The target is a WGR domain-containing protein from bacteria; WGR domains take their name from a conserved W-G-R motif. The sequence, which may be one domain of a longer protein, is numbered from its first residue.

Target sequence: MAYLEYRDEQSEKFWQINIEGCSHTVTFGRIGTKGQSKTKTFASAEKCEKDAAKLIQSKKAKGYVAPGETPQTKAPAESLLATTLSAA

The site combines two helical stretches, one running from about E46 to K60 and the other from about P76 to L85, with the loops between them and the strand residues A2, Y3 and I19. Its surface is mixed. A52, A53, I56, L80 and L81 offer greasy patches, while K50, K54, K60 and K74 carry positive charge and E46, E49 and E69 carry negative charge.

The binder is a nanobody of 121 residues, a single antibody domain that reaches its target mainly through three loops, CDR1, CDR2 and CDR3. It is numbered sequentially along the chain, not by an antibody scheme.

Starting binder sequence: QVQLQESGGGLVQAGGSLRLSCAASGTSSIILNGGWYRQAPGKEREFVAAIDLDGNTNYADSVKGRFTISRDNAKNTVYLQMNSLKPEDTAVYYCAVNVTYLSSGGLEYYWGQGTQVTVSS

This is the structural model for those sequences.
């Protein structure tokens, strides 16, 4: 289960995802509340895991972080996309 | 912790083909984006190709039409098919990946150790 938080002057939100077989359940809301949950089922565990990875990537791009996570340089693959404009 | 296994390099004649592989091993890790850079002797490391989780690709102009990057998500592996190889393609090829861990939501990046590709005329 992955758990992420987002904080700014007006918001304190959490987002978490739990994967079980071909399904994942996303729970989100204000930090300190139970939040809301949504479950989505996929044709395979692989498709479920791919979708979960995309959601995590999207949340981290929006500024969500895992508690205690050390800041990291943008990934080489994200840099690779930016670099393609300069490689000509 | 993730380990990258690179394979597929070697010596090939001009006009030949090679296929590089970069497999991420480790439980609960998913390659988000992957790609290759290369470095020839006396030159700086340069971008070759990249692929994202949705399968969108980008290539350096010098390899467009000859190289194809692809991925197999079930094997957590990225591939570089190199066709119509030229002596100018001689370099050490480095796999680069950005992974996430489904168990924690952590995000990390890794470079491979490098794979020599030598194209003889």
């Amino acid at each position: 289960m992955a758990y992420l938080e987002y904080r700014d002057e007006q918001s304190e939100k959490f987002w978490q995802i739990n994967i079980e077989g071909c399904s994942h359940t996303v729970t989100f809301g204000r930090i300190g509340t139970k939040g809301q949950s949504k479950t989505k089922t996929f044709a395979s565990a692989e498709k479920c895991e791919k979708d979960a990875a995309k959601l995590i990537q999207s949340k981290k791009a929006k500024g969500y972080v895992a508690p205690g996570e050390t800041p990291q340089t943008k990934a080489p693959a994200e840099s690779l996309l930016a670099t393609t404009l300069s490689a000509a | 912790q993730v380990q990258l296994q690179e394979s597929g390099g070697g010596l090939v004649q001009a006009g030949g083909s090679l296929r590089l592989s970069c497999a991420a091993s480790g439980t609960s890790s998913i390659i988000l984006n992957g790609g290759w850079y290369r470095q020839a002797p006396g030159k700086e490391r340069e971008f070759v190709a990249a692929i994202d989780l949705d399968g969108n690709t980008n290539y350096a102009d010098s390899v467009k039409g000859r190289f194809t990057i692809s991925r197999d998500n079930a094997k957590n592996t990225v591939y570089l098919q190199m066709n119509s190889l030229k002596p100018e393609d001689t370099a050490v090829y480095y796999c680069a990946v950005n992974v996430t861990y489904l168990s924690s939501g952590g995000l990390e990046y890794y470079w491979g150790q490098g794979t020599q590709v030598t194209v003889s005329s």

In the starting model, binder L102 in CDR3 lay against target I19, E49, A52 and A53, with binder T100 also on A53. The backbone of binder G105 hydrogen-bonded to target K60, and L107 packed on the same lysine. In CDR2, binder L53 covered K50, A53 and K54, while binder D54 formed a salt bridge with target K54. Framework residues Y37 and F47 rested on target L80 and T84. All structures here are models, and each verdict on binding is a calculation, drawn from how a structure prediction model rated the interface, not a measurement. Mutants were built one after another, each from the incumbent, the best design up to that point.

The first mutant carried L102I+G105T, both in CDR3, and was predicted to diminish binding relative to the starting design. L102 had filled the pocket formed by target I19, E49, A52 and A53, and G105 had supplied its backbone hydrogen bond to K60. The model did not place the mutant reliably, so the fate of these contacts is unknown. Threonine is bulkier than glycine, and may have fitted poorly so close to the target. The starting design remained the incumbent.

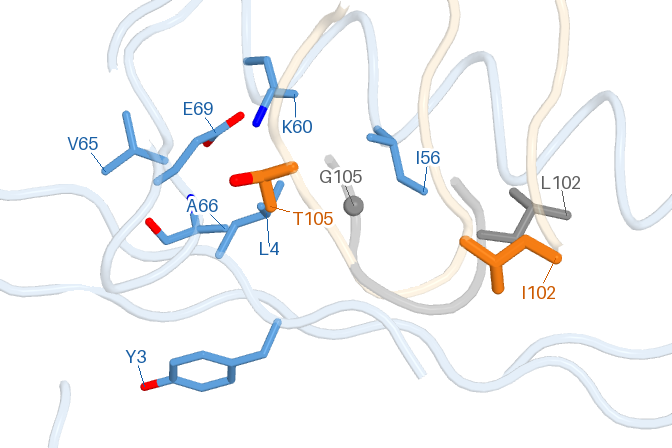
Close-up of L102I and G105T on the earlier design's pose, with the old side chains in gray, the new ones in orange and target residues including I56, K60 and E69 in blue. Each close-up shows one of several predicted models, with close polar atoms joined by dashes; the text counts only contacts that most of the models share.

L102F+S104W+E108T, again in CDR3, also weakened the modelled interaction. Beyond the L102 contacts, the incumbent had S104 grazing target M1, A2, Y3 and A66, and E108 resting on Q72. No trustworthy placement emerged for the three new side chains. Two large aromatic rings in place of a leucine and a serine may have been too bulky for the space available. The incumbent was kept.

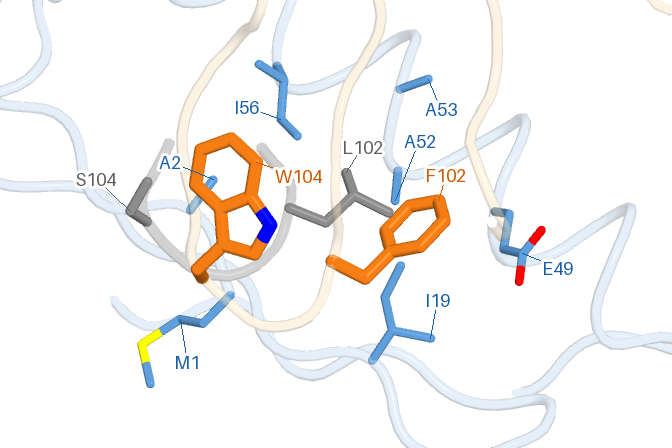
Close-up of L102F and S104W, with target M1, A2, I19, E49, A52, A53 and I56.

The next mutant, G34L+S104R, was predicted to bind less well than the incumbent. G34, in CDR1, had no lasting contact with the target, so the known contacts do not show what its replacement changed. S104 had only skimmed target M1, A2, Y3 and A66. The mutant's pose was uncertain, but a long, charged arginine was probably a poor match for such mostly nonpolar neighbours. Neither mutation was carried forward.

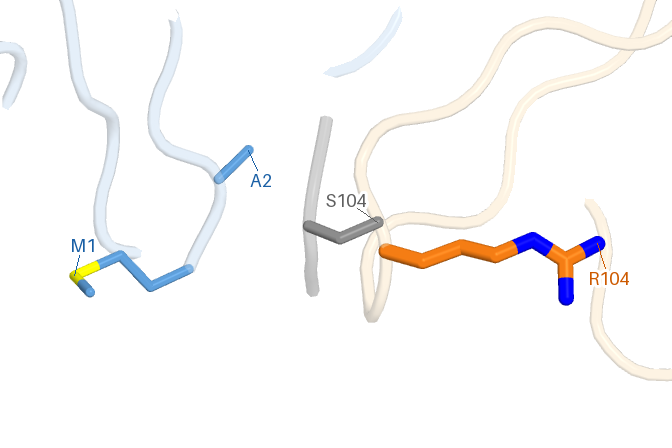
Close-up of S104R, with target M1 and A2.

S103R+Y109R placed two arginines in CDR3, and the computed interaction became weaker. S103 had lightly touched target M1 and A2, whereas Y109 had laid its ring on A75. The model gave no dependable position for either arginine. Near Y109, the added positive charge may have been unwelcome because target K74, next to A75, is itself positive. The incumbent stood.

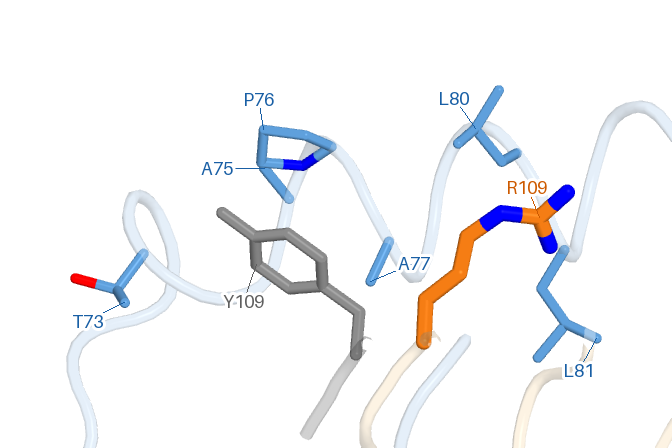
Close-up of Y109R, with target T73, A75, P76, A77, L80 and L81.

L53V+E108R, joining a CDR2 mutation to one in CDR3, was likewise predicted to diminish binding. L53 had spread over target K50, A53 and K54, and E108 had rested on Q72. Where the replacements sat could not be determined with confidence. Valine is shorter than leucine, so it may have covered less of the surface around A53, although the effect cannot be separated from that of E108R. The starting design was still the incumbent.

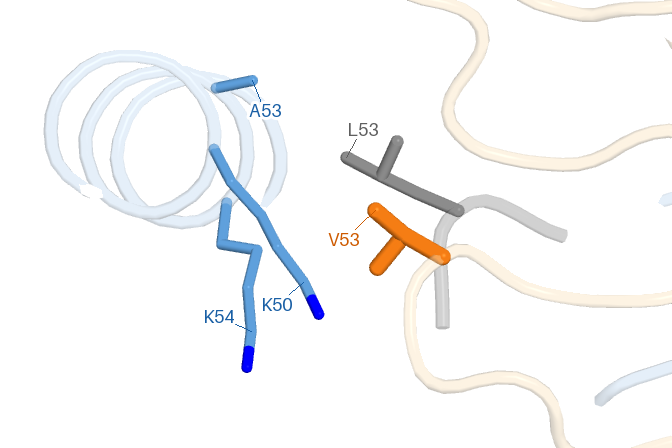
Close-up of L53V, with target K50, A53 and K54.

With L102E+L107F the modelled interaction again got weaker. Here L102, the leucine set among target I19, E49, A52 and A53, became a glutamate, while L107, which had packed on K60, became a phenylalanine. The pose was not reliable. A negative charge brought close to target E49 and to greasy neighbours is a plausible cause, and L107F cannot be judged from this pairing. The incumbent did not change.

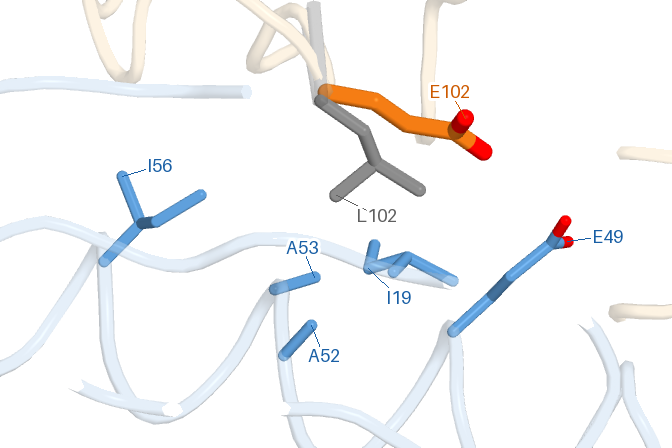
Close-up of L102E on the earlier design's pose, with target I19, E49, A52, A53 and I56.

T100V+Y109N was predicted to boost binding by a large margin, and it replaced the starting design as the incumbent. T100 had packed on target A53; V100 kept that contact and added I56. Y109 had covered A75, but N109 made no lasting contact, and binder L53 no longer reached A53. Valine, being less polar than threonine, probably suited the A53 and I56 surface better. The contacts do not explain what Y109N contributed.

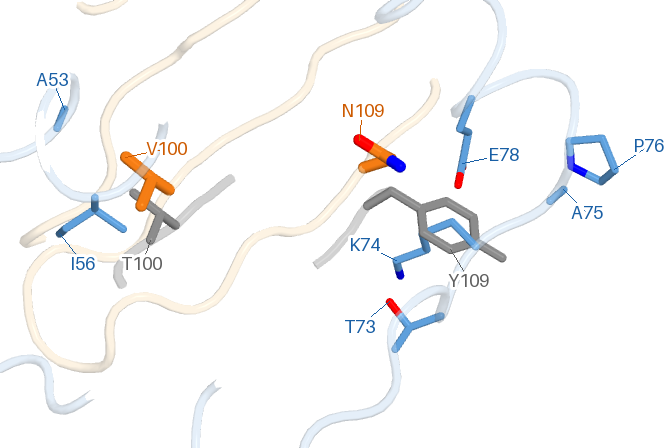
Close-up of T100V and Y109N, with target A53, I56 and T73 to P76 among the residues drawn.

N98D+G106F, both in CDR3, was predicted to strengthen binding further, and it became the incumbent. N98 had made no steady contact. D98 used its side chain to hydrogen-bond with target S79 and with the backbone of L80 and L81. G106 had only skimmed K60, whereas F106 packed on A66, G68 and E69. Elsewhere, the backbone of binder L107 gained a hydrogen bond to target E69, N109 settled on L80, and D54 packed more closely on target K54. The improvement plausibly came from a polar anchor and an aromatic surface added together, and their shares cannot be divided.

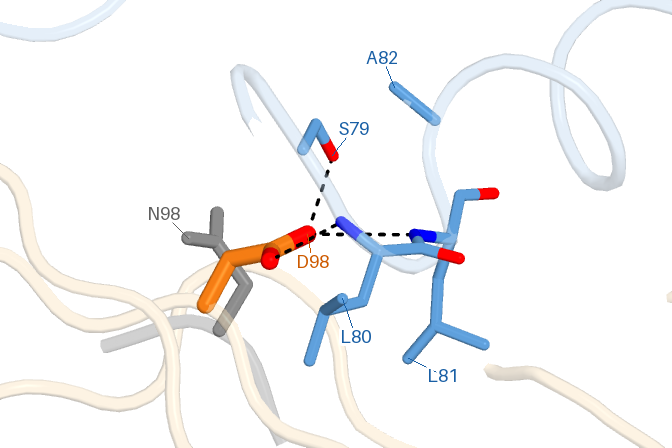
Close-up of N98D, with target S79, L80, L81 and A82.

A50Y+I51F+N56L changed three CDR2 positions, and predicted binding fell sharply. A50 had packed on target L81 and L85, but Y50 kept only L81. I51 and N56 had just brushed L85, and their replacements made no lasting contact at all. The nearby binder residues N33 and Y37 also lost their packing on L81, and N33 lost L85 as well. The larger side chains may have pushed this part of the binder away from the second helix. The incumbent was retained.

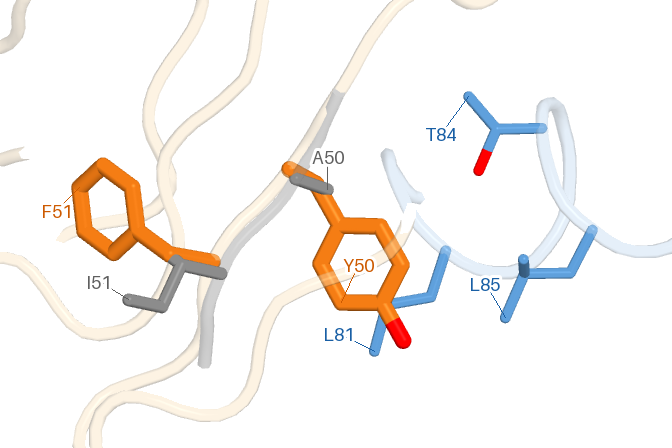
Close-up of A50Y and I51F, with target L81, T84 and L85.

N56S+V100Y was also computed to bind far less well than the incumbent. N56 had met target L85 only at its edge, while V100 had packed on A53 and I56. No firm pose was found for the mutant. Tyrosine is much larger than valine and may not have fitted the space over A53 and I56. The design before it was kept.

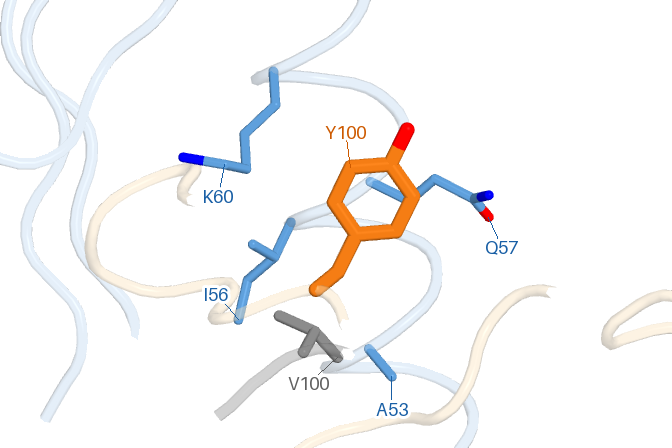
Close-up of V100Y on the earlier design's pose, with target A53, I56, Q57 and K60.

V100T+F106G+N109Y restored the starting residues at three positions, and the modelled interaction became much weaker. The incumbent had V100 on target A53 and I56, F106 on A66, G68 and E69, and N109 on L80. The restored residues could not be placed with assurance. Losing the nonpolar surface of valine and phenylalanine is a reasonable explanation, though the three reversals were never separated. They were not adopted.

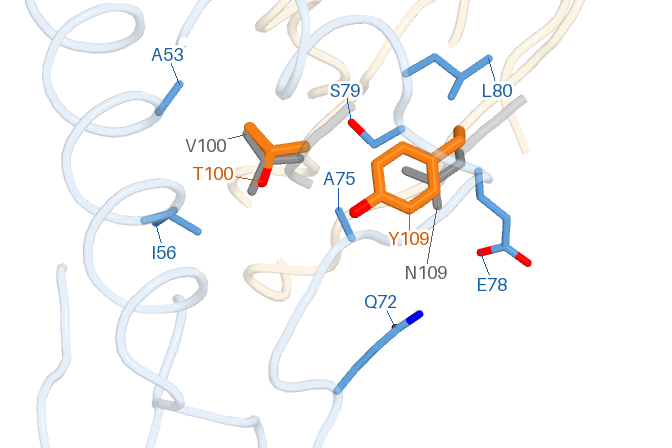
Close-up of V100T and N109Y, with target residues including A53, I56, A75 and L80.

I51P+N56F, in CDR2, brought another large predicted loss. In the incumbent, both I51 and N56 had touched target L85 only in passing, and the model found no settled arrangement for their replacements. With so little direct contact to lose, the damage may have come from the loop itself, since proline restricts the backbone. The incumbent remained in place.

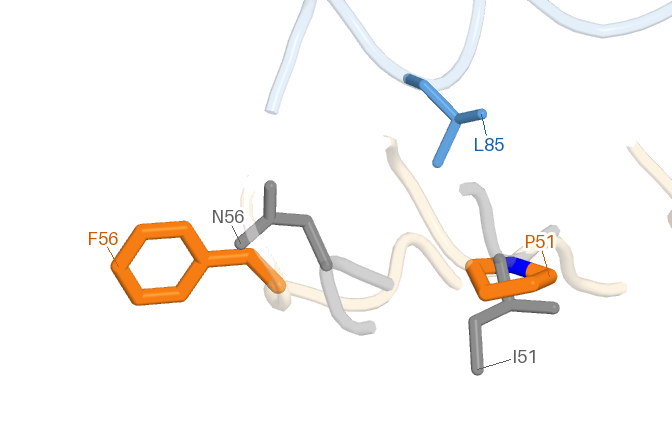
Close-up of I51P and N56F on the earlier design's pose, with target L85.

G35W+G105Y replaced a glycine in CDR1 and another in CDR3, and was predicted to diminish binding severely. G35 had lightly touched target L81, while the backbone of G105 had hydrogen-bonded to K60. The mutant's placement was unreliable. Exchanging the smallest residue for large aromatic ones at two close-fitting points probably caused crowding. Neither mutation was kept.

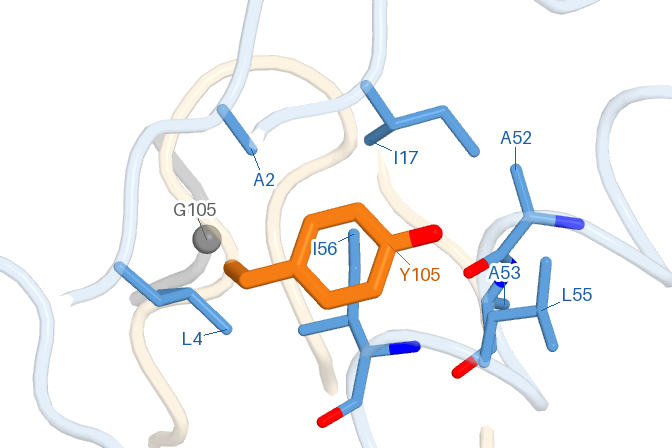
Close-up of G105Y on the earlier design's pose, with target residues including A2, A52, A53 and I56.

D52T+L102H also left the computed interaction far weaker. D52, in CDR2, had packed on target L85, and L102 had still occupied the surface made by I19, E49, A52 and A53. Neither new residue could be positioned dependably. Histidine is more polar than leucine, a likely disadvantage beside I19 and the two alanines, but the share due to D52T is unknown. The incumbent held.

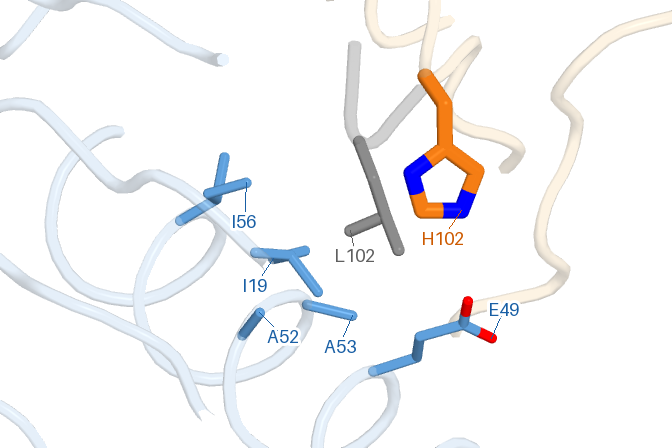
Close-up of L102H on the earlier design's pose, with target I19, E49, A52, A53 and I56.

A50I+L53F, both in CDR2, was predicted to weaken binding greatly, even though the new side chains made good contacts. A50 had packed on target L81 and L85, whereas I50 turned to L80 and T84. F53 kept K50 and K54 and regained A53. In exchange, binder N33 lost L85, and Y37 lost both its packing on L81 and its side-chain hydrogen bond to the backbone of L80, though it now packed on L80. Isoleucine's extra bulk may have disturbed these neighbours. The mutant was not carried forward.

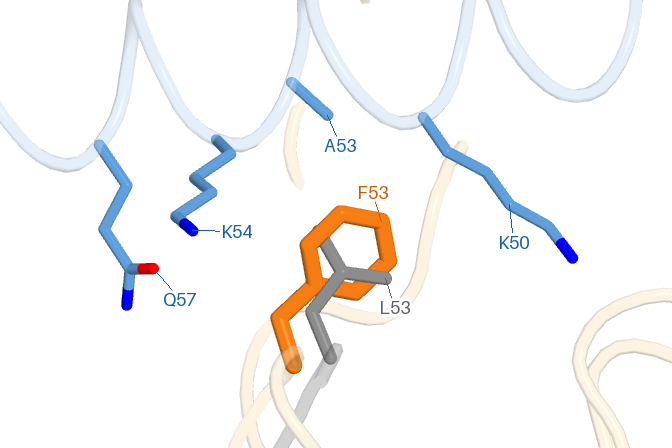
Close-up of L53F, with target K50, A53, K54 and Q57.

I30S+L107Y joined CDR1 to CDR3, and predicted binding again dropped by a large amount. I30 had packed on target A53, but S30 made no steady contact. Y107 kept L107's packing on K60 and its backbone hydrogen bond to E69, and added Q57. Meanwhile, D54 stopped packing on target K54, and D98 lost its packing on S79 and its hydrogen bond to the backbone of L80 while picking up L81. Serine's small polar side chain probably could not replace isoleucine against A53. The incumbent was unchanged.

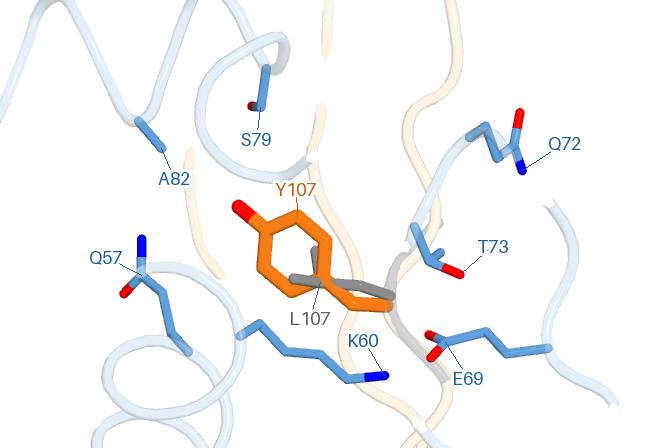
Close-up of L107Y, with target residues including Q57, K60, E69 and T73.

S104T+L107F+E108G was predicted to boost binding, and this CDR3 mutant became the incumbent. L107 had packed on target K60; F107 held that contact, added A75 and P76, and preserved the backbone hydrogen bond to E69. T104 touched the same edge as S104, now including M1, and G108 skimmed T73 where E108 had made no steady contact. N109 gained a side-chain hydrogen bond to the backbone of K74, N73 packed on E46, and L32 exchanged A53 for P76. Some contacts were lost, namely D52 on L85 and Y37's hydrogen bond to the backbone of L80. The broad aromatic ring of F107 offers a likely reason for the gain, but the mutations were not tested singly.

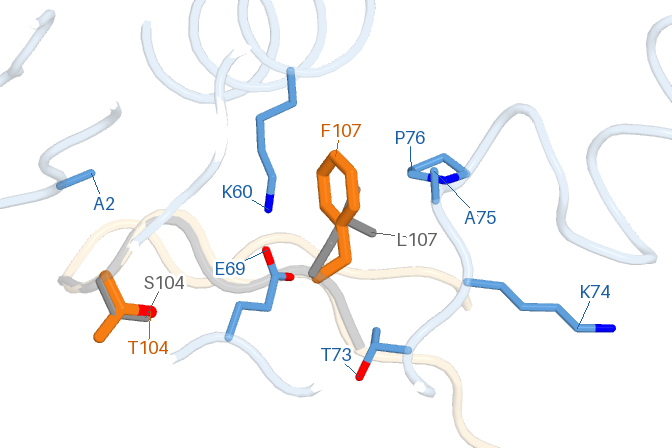
Close-up of S104T and L107F, with target residues including A2, K60, E69, A75 and P76.

I51V+L102I+F106H was predicted to bind less well than the incumbent. V51 still only brushed target L85. I102 held on to I19, E49 and A53 but exchanged A52 for I56. H106 kept E69 and lost the A66 and G68 packing that F106 had provided. The backbone hydrogen bond from F107 to E69 disappeared, as did N109's packing on K74, while D98 gained L81. The smaller, more polar ring of histidine probably covered this loop less well than phenylalanine. The incumbent was kept.

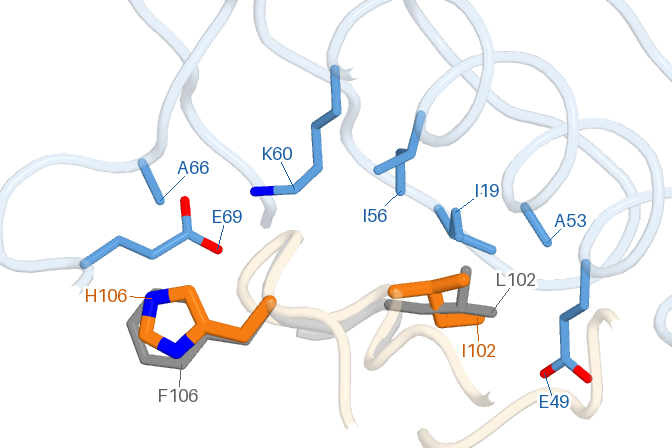
Close-up of L102I and F106H, with target residues including I19, E49, I56, A66 and E69.

D54F+N109L was predicted to diminish binding drastically, and the whole binder shifted on the target. D54 had formed the salt bridge with target K54; F54 packed on K54, Q57 and S58 instead. N109 had hydrogen-bonded to the backbone of K74 and packed on that residue, whereas L109 moved to A77 and E78. New contacts from L32 to K60, N33 to Q57 and L53 to A53 came with the loss of L32 on P76, L53 on K50 and N73 on E46. Removing the negative charge opposite target K54 is a plausible cause, though N109L may have mattered as much. Neither mutation was retained.

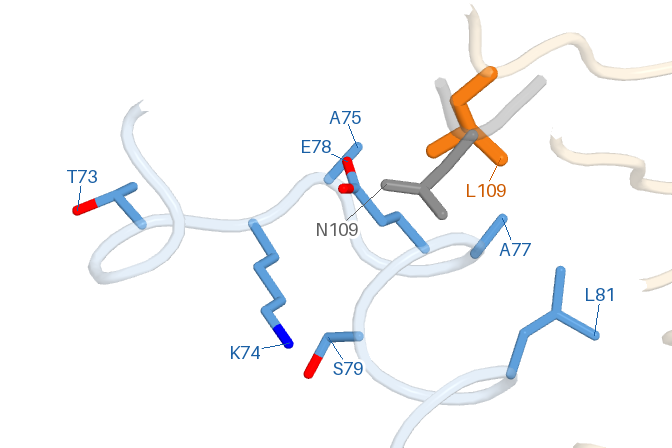
Close-up of N109L, with target residues including K74, A75, A77 and E78.

The best design overall was therefore the S104T+L107F+E108G mutant, which also carried T100V, Y109N, N98D and G106F from earlier steps. Its predicted binding was far stronger than that of the starting design, and its modelled interface was confident. Whether it binds in reality is unknown.

Final binder sequence: QVQLQESGGGLVQAGGSLRLSCAASGTSSIILNGGWYRQAPGKEREFVAAIDLDGNTNYADSVKGRFTISRDNAKNTVYLQMNSLKPEDTAVYYCAVDVVYLSTGFFGNYWGQGTQVTVSS

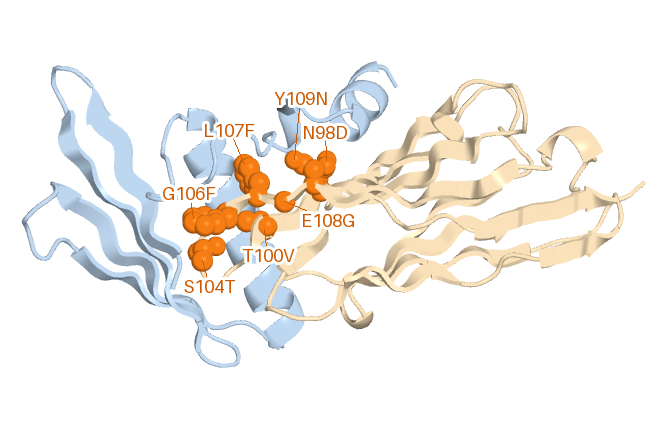
The whole final complex, with the target in pale blue, the binder in pale orange and the side chains that differ from the start as orange spheres.

Taken together, the predictions favor a binder whose CDR3 does most of the work. At position 102 they favor leucine against target I19, E49, A52 and A53: isoleucine, phenylalanine, glutamate and histidine all appeared in weaker mutants, though never alone. Position 100 seems to want a compact, nonpolar side chain over A53 and I56, with valine in the stronger designs and threonine or tyrosine in weaker ones. An aromatic residue at 106 is favored over the A66 to E69 loop, where phenylalanine did better than glycine or histidine in the combinations tried. Phenylalanine at 107 can span K60, A75 and P76, but it helped only in one combination and failed beside L102E.

Polar groups appear most useful where they have a definite partner. Aspartate at 98 suits S79 and the nearby backbone, aspartate at 54 faces target K54, and asparagine at 109 can reach the backbone of K74. Glycine at 105 is best left alone, since both larger replacements accompanied weaker predictions, and its backbone meets K60. At 104, a small serine or threonine is favored over tryptophan or arginine.

CDR2 calls for restraint. Small alanine at 50 fits beside L81 and L85, and every change tried at 50, 51, 52, 53 or 56 came with a weaker prediction, although always alongside another mutation. The predictions therefore favor avoiding added bulk near the second helix, charge or extra polarity in the L102 pocket, and the loss of the aspartate facing target K54. They also caution that a new contact is no guarantee of a gain, because several mutants made new contacts and were still predicted to bind less well.